A glutamine on a helix near the C-terminus stood out at this site on the target, a YegJ family protein from Prosthecobacter sp., because the starting nanobody's CDR1 touched both its side chain and its backbone. I followed a series of substitutions in that nanobody, comparing each variant with the working design, meaning the best one so far. All structures and effects on binding were computed by a model, not measured.

Target sequence: MRFAVLLVCLTCLNSCGRSKSDSVVKREGNPDYVRVGGESEEKMNEAIAQSRKEIGTFIEALANPKPSYTHLSVKKPFPYQDGDLTAHEHIWLTEVSFKDGKFYGRVGSDPVDVKDLKLGDEVELAKEEASDWMIIDEGFLIGGYTILALRDAMPPDEQKEFDEQFPYKTRAK

Starting nanobody, numbered sequentially rather than by an antibody scheme: QVQLQESGGGLVQPGGSLRLSCAASGTTVRFRNMGWYRQAPGKERELVASILFGGFQKYAESVEGRFTISRDNVKNTLYLQMNSLKPEDTAMYYCRDIISGSWGQGTQVTVSS

Here is the predicted structure of the unmutated complex.
């Protein structure tokens, strides 16, 4: 999930317009693009830390996949220049494998901010660079710590909509 | 109850472009697994493109690089941008909410000189 607004939560109230530029929203491109900041950034960093703490679960799943697994993905941060600042766009990978301390996969969605990257591009990352992972097992989400953090950062009406529409089951809130 | 209404089909020359739209209600395209399918005369429906929760996109080999799936959260609408159209792309195109299995009624695309 992504928020495509300049409201990156740098706490600048005059930049809080939800109707920001069309290109940032990416309504015809990648609506799951997200920028976070403030309290949401802290919770996101905690989710990333938890995903890294439990990444052994994901690696074991890749090595010994169950027939009931329908999706295995790892999330990679890609750097890009936002003015004078380096920012990161986090993108889920498909066709993931693991060897010698590295994940390999393909970019799973169209990048929004990273310009030299395309859907389907083959990429790699060190285990320590992963910002999340997920397994879908009989429709249940395992991992996806940043997905749940983003859900928790939504306004209550969006949380209700997410809970009603999210395609996978969760075991605990 | 999920309702899907496709539009934007029509007659176009080879090399032309069309943009299909799928207006959705009873489902929220931002959070759902959505797809475009097509059915040519005498053939089974086939997946053309899908966009899943999390932004995962997949394309049929025959349309990769020419077609782009997208969605608009404000309008709750799924799109298929079709460029460099070929006669082989002639088919009825359908929008689908993959999890519920719901289909739209379809919109005809005909590519002919």
């Amino acid at each position: 999930m992504r928020f495509a607004v300049l409201l990156v939560c740098l706490t600048c109230l005059n930049s809080c317009g939800r109707s920001k530029s069309d290109s940032v929203v990416k309504r015809e491109g990648n609506p799951d693009y997200v920028r976070v900041g403030g309290e949401s950034e802290e919770k996101m960093n905690e989710a990333i830390a938890q995903s890294r703490k439990e990444i052994g679960t994901f690696i074991e799943a890749l090595a010994n996949p169950k027939p009931s697994y329908t999706h295995l993905s790892v999330k990679k941060p890609f750097p890009y220049q936002d003015g004078d600042l380096t920012a990161h766009e986090h993108i889920w990978l498909t066709e993931v494998s693991f060897k010698d301390g590295k994940f390999y996969g393909r970019v799973g969605s169209d990048p929004v901010d990273v310009k030299d990257l395309k859907l389907g591009d083959e990429v790699e990352l060190a285990k320590e660079e992963a910002s999340d992972w997920m397994i879908i097992d009989e429709g249940f989400l395992i991992g996806g710590y940043t997905i749940l953090a983003l859900r928790d950062a939504m306004p209550p009406d969006e949380q209700k909509e997410f809970d009603e529409q999210f395609p996978y089951k969760t075991r605990a809130k | 109850q999920v309702q899907l209404q496709e539009s934007g089909g029509g007659l176009v020359q080879p090399g032309g472009s069309l943009r299909l739209s799928c207006a959705a209600s009873g489902t929220t395209v931002r959070f759902r697994n959505m797809g475009w399918y097509r059915q040519a005369p005498g053939k089974e429906r086939e997946l053309v493109a899908s966009i899943l929760f999390g932004g995962f996109q997949k394309y049929a080999e025959s349309v990769e690089g020419r077609f782009t799936i997208s969605r608009d959260n404000v309008k709750n609408t799924l799109y298929l941008q079709m460029n460099s159209l070929k006669p082989e792309d002639t088919a009825m195109y359908y929008c689908r909410d993959i999890i519920s299995g719901s289909w739209g009624q379809g919109t005809q695309v005909t590519v002919s000189s």

That glutamine was the target's Q165, contacted by binder residues T27, T28, F31 and R32. The binder's CDR2 spread from the target's F166 and P167 to the strands around W92 and the loop carrying D110.

R30S, in CDR1, scored far below the starting design. The arginine had formed a salt bridge with the target's E158, and with serine the model could not place the nanobody reliably. Serine is short and uncharged, so the loss of that ion pair was a plausible cause.

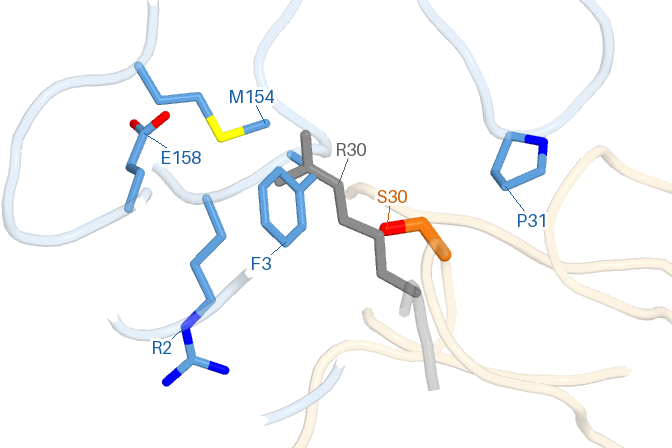
R30S near target M154 and E158, with the old side chain gray, the new one orange and target residues blue. The close-ups each come from a single predicted structure, whose polar contacts are dashed; a bond that most other predictions lack is treated as absent in the text.

G54A, in CDR2, scored above the starting design and became the working design. Glycine had only grazed the target's D32 and W92, and alanine added just a light touch on M134. More changed nearby: binder F53 traded target F162 for M134 and Y168, binder Q57 gained a hydrogen bond to the D110 backbone, and binder N33 left P167. Since alanine restricts the backbone more than glycine, it may have helped by settling the loop.

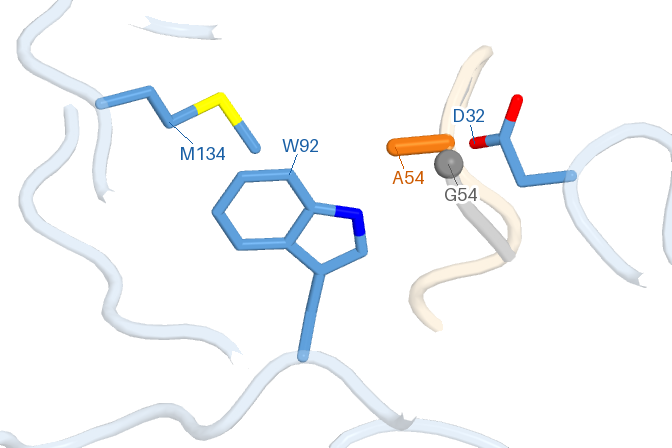
G54A with target D32, W92 and M134.

R30Y fell far below the working design. Arginine had kept its salt bridge to the target's E158 despite lying against the like-charged K26, whereas the tyrosine variant had no dependable pose. With both a small and a large neutral residue faring badly, positive charge looked more important here than bulk.

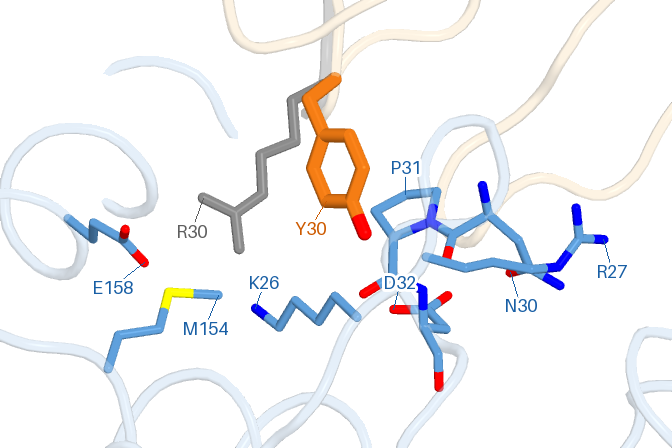
R30Y laid onto the earlier pose, with target K26, M154 and E158.

G55L, in CDR2, scored far above the working design and was carried forward alongside G54A. Glycine had merely skimmed the target's D32, G108 and S109, but leucine packed against W92, I147 and F166, and the pose shifted. Binder L52 picked up P167 and Y168, and binder F53 exchanged M134 for M154, while hydrogen bonds from T27 to target Q165 and from N33 to target Y168 disappeared. Covering that hydrophobic patch with a branched nonpolar side chain probably outweighed those losses.

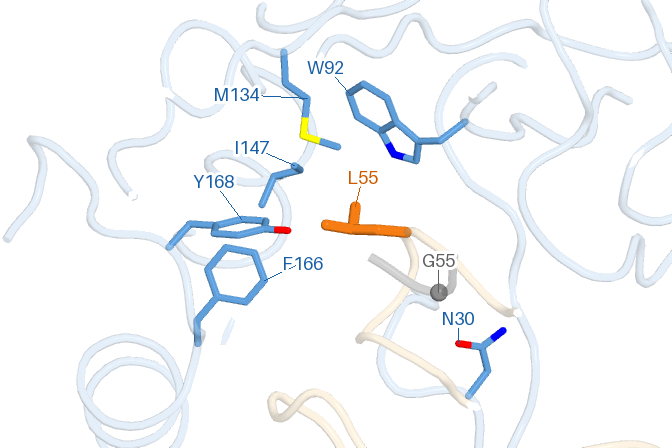
G55L with target W92, M134, I147 and F166.

L52M, also in CDR2, came in below the working design. Leucine had rested on the target's P167 and Y168. Methionine kept both and reached F166 too, but neighboring binder residue F53 lost M154. The longer, more flexible chain may have disturbed the packing next door, so an added contact did not amount to a better predicted interface.

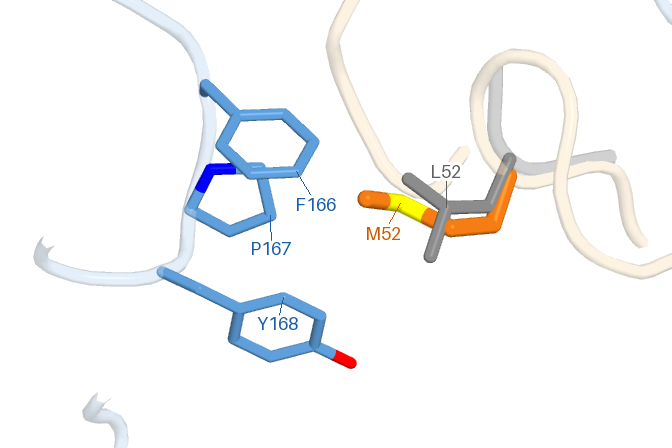
L52M with target F166, P167 and Y168.

With Y59F, in CDR2, the score dropped far below the working design's. Tyrosine had packed on the target's L119 and hydrogen-bonded to D110, and the variant's placement was uncertain. Phenylalanine keeps the ring and lacks only the hydroxyl, which suggested that the bond to D110 mattered.

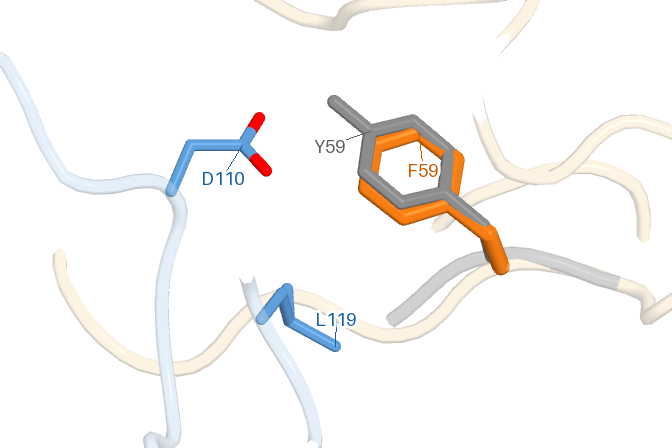
Y59F laid onto the earlier pose, with target D110 and L119.

F53Y, in CDR2, scored far below the working design. Phenylalanine had sat against the target's D32, M154, F162 and F166, while tyrosine packed only on P167. Binder T28 and R32 also lost their hydrogen bonds to Q165. A hydroxyl is costly to bury without a partner, and it may have forced the ring out of its largely nonpolar niche.

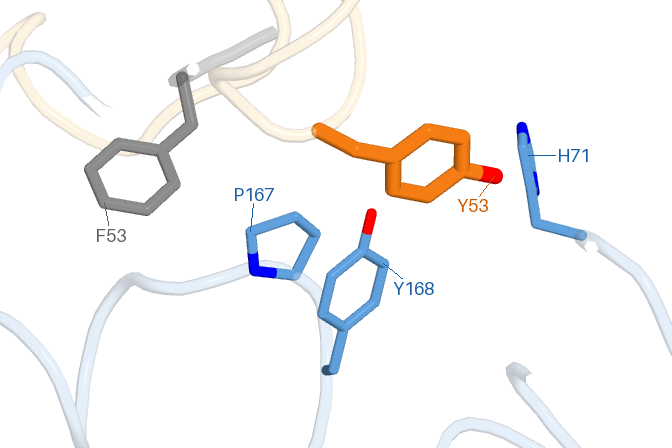
F53Y near target H71, P167 and Y168, with the old binder laid onto the new pose.

F31Y, in CDR1, landed far below the working design. The original ring had lain against the target's M154, E161, F162 and Q165, and no convincing complex emerged with tyrosine. The spot may have lacked either room or a bonding partner for the hydroxyl.

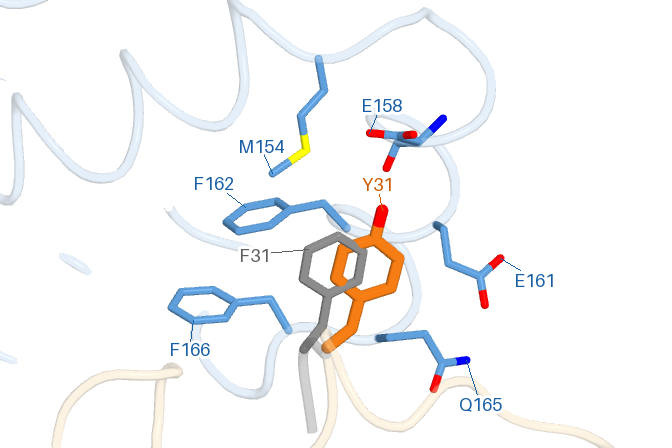
F31Y laid onto the earlier pose, with target M154, E161, F162 and Q165.

F31L scored far below the working design as well, and the model did not settle on a pose. Leucine is hydrophobic but smaller and lacks a flat face, so it probably could not reproduce the ring's fit between the target's M154 and F162.

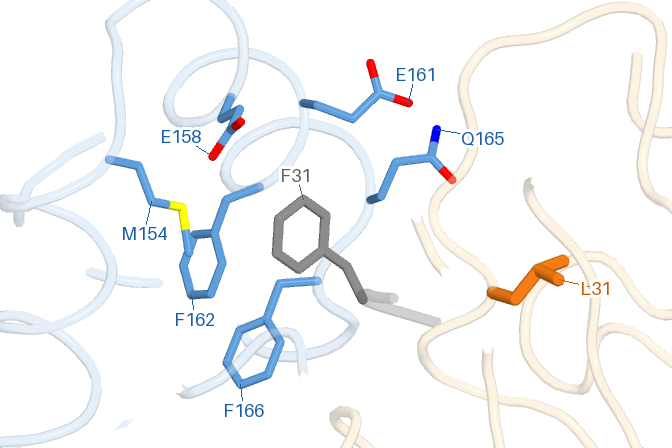
F31L laid onto the earlier pose, with target M154, F162 and Q165.

For F53N, the score was far below that of the working design. The ring's packing on the target's M154, F162 and F166 gave way to an unreliable docking. Asparagine is small and polar, so this and the tyrosine result both pointed to a need for a wholly nonpolar side chain.

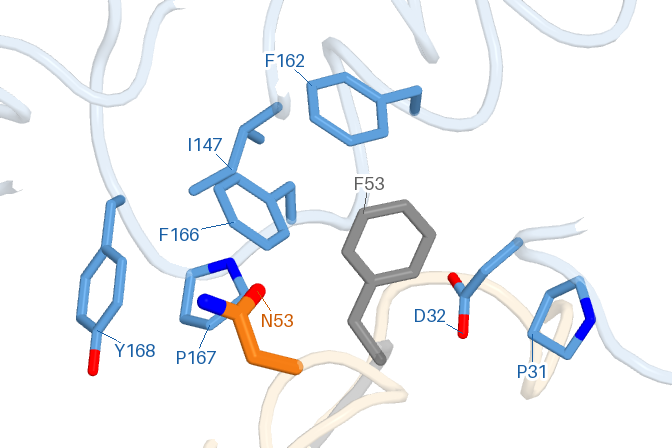
F53N laid onto the earlier pose, with target D32, F162 and F166.

F31G ended up far below the working design, with no trustworthy binding mode. Glycine removed the whole side chain that had covered the target's M154 and F162, and it may also have loosened CDR1. Taken together, the variants at this position suggested a close match to phenylalanine's shape.

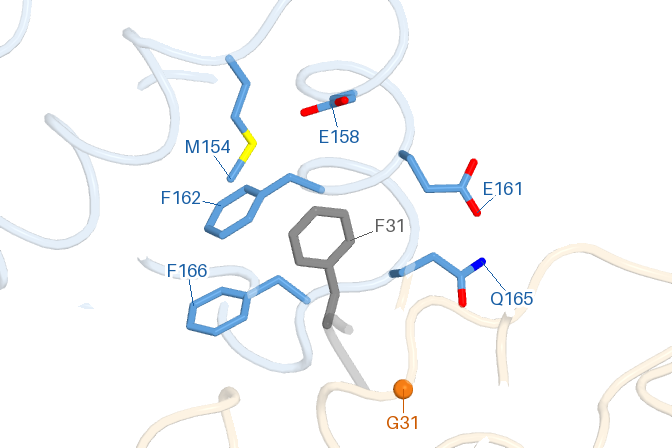
F31G laid onto the earlier pose, with target M154, E161, F162 and Q165.

Q57T, in CDR2, scored far below the working design. Glutamine had made a backbone-to-backbone hydrogen bond with the target's G108, packed on S109 and D110, and bonded to both the side chain and backbone of D110. With threonine, the model was unsure where the nanobody belonged. Though polar, threonine was probably too short to span the same network.

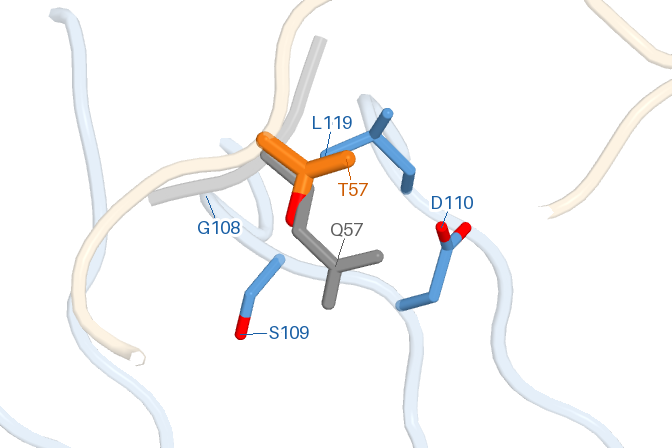
Q57T with target G108, S109, D110 and L119.

A54K put the score far below the working design's. Alanine had lightly touched the target's D32 and W92, but lysine made no consistent contact, even with that aspartate nearby. Binder T28 also lost its backbone hydrogen bond to Q165. A long, charged side chain may have been hard to accommodate in this part of the loop.

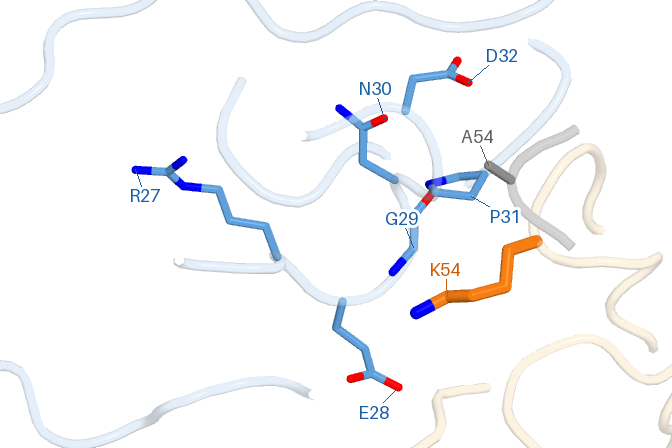
A54K with target N30, P31 and D32.

A54S also scored far below the working design and left the pose in doubt. Serine adds only a hydroxyl, and alanine's faint contacts with the target's D32 and W92 did not explain so large a drop. At most, the two results hinted that this position disfavored polar groups.

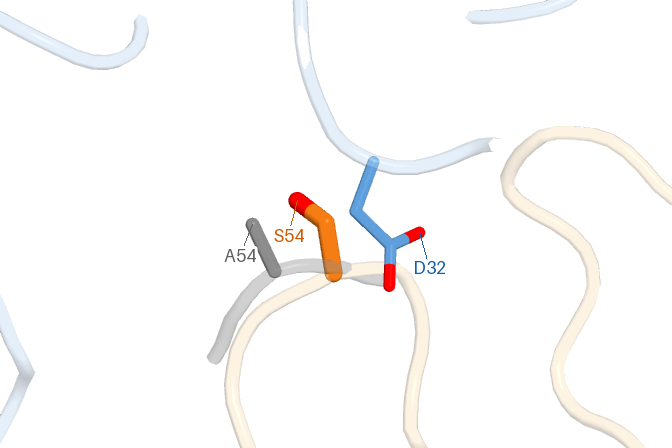
A54S with target D32.

T27A, in CDR1, came out far below the working design. Threonine by then only brushed the target's Q165, and alanine had no persistent contact. However, binder T28 and R32 both lost hydrogen bonds to Q165, so threonine may have been supporting the shape of the loop.

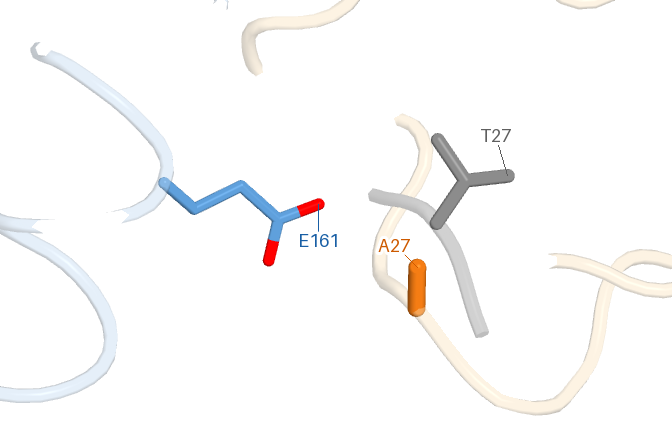
T27A near target E161, with the old binder laid onto the new pose.

The best design overall combined G54A and G55L. It scored far above the starting nanobody, and its interface was predicted with confidence.

Final sequence: QVQLQESGGGLVQPGGSLRLSCAASGTTVRFRNMGWYRQAPGKERELVASILFALFQKYAESVEGRFTISRDNVKNTLYLQMNSLKPEDTAMYYCRDIISGSWGQGTQVTVSS

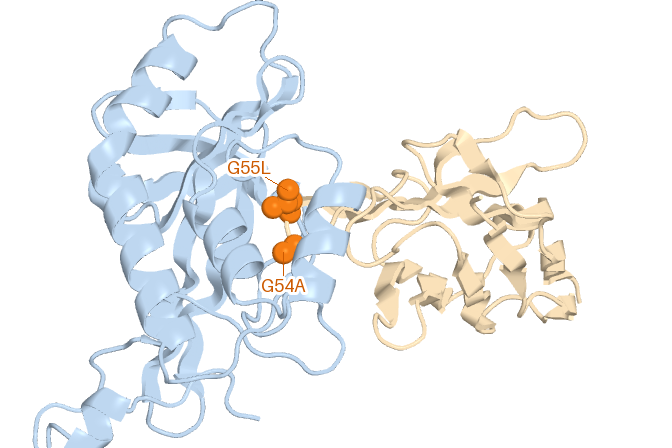
The final complex, with the target pale blue, the binder pale orange and the G54A and G55L side chains as orange spheres.

For this target, the predictions favored a nonpolar center with specific polar contacts around it. In the center, that meant binder F31 and F53 against the target's M154 and F162, L55 on W92, I147 and F166, and L52 on P167 and Y168, with a small alanine at binder position 54. Binder F56 covered the target's W92 and M134, though it was never varied. Around the edge, the predictions favored positively charged R30 facing target E158, the long amide of Q57 and the hydroxyl of Y59 at D110, and T27 retained beside the T28 and R32 bonds to Q165.

The substitutions to avoid, by the same predictions, were those that added a hydroxyl to F31 or F53, shrank either ring, neutralized R30, shortened Q57 or T27, removed the hydroxyl of Y59 or made position 54 polar. Methionine at position 52 carried a smaller penalty. Both predicted gains came from replacing a CDR2 glycine that made little contact with a nonpolar residue.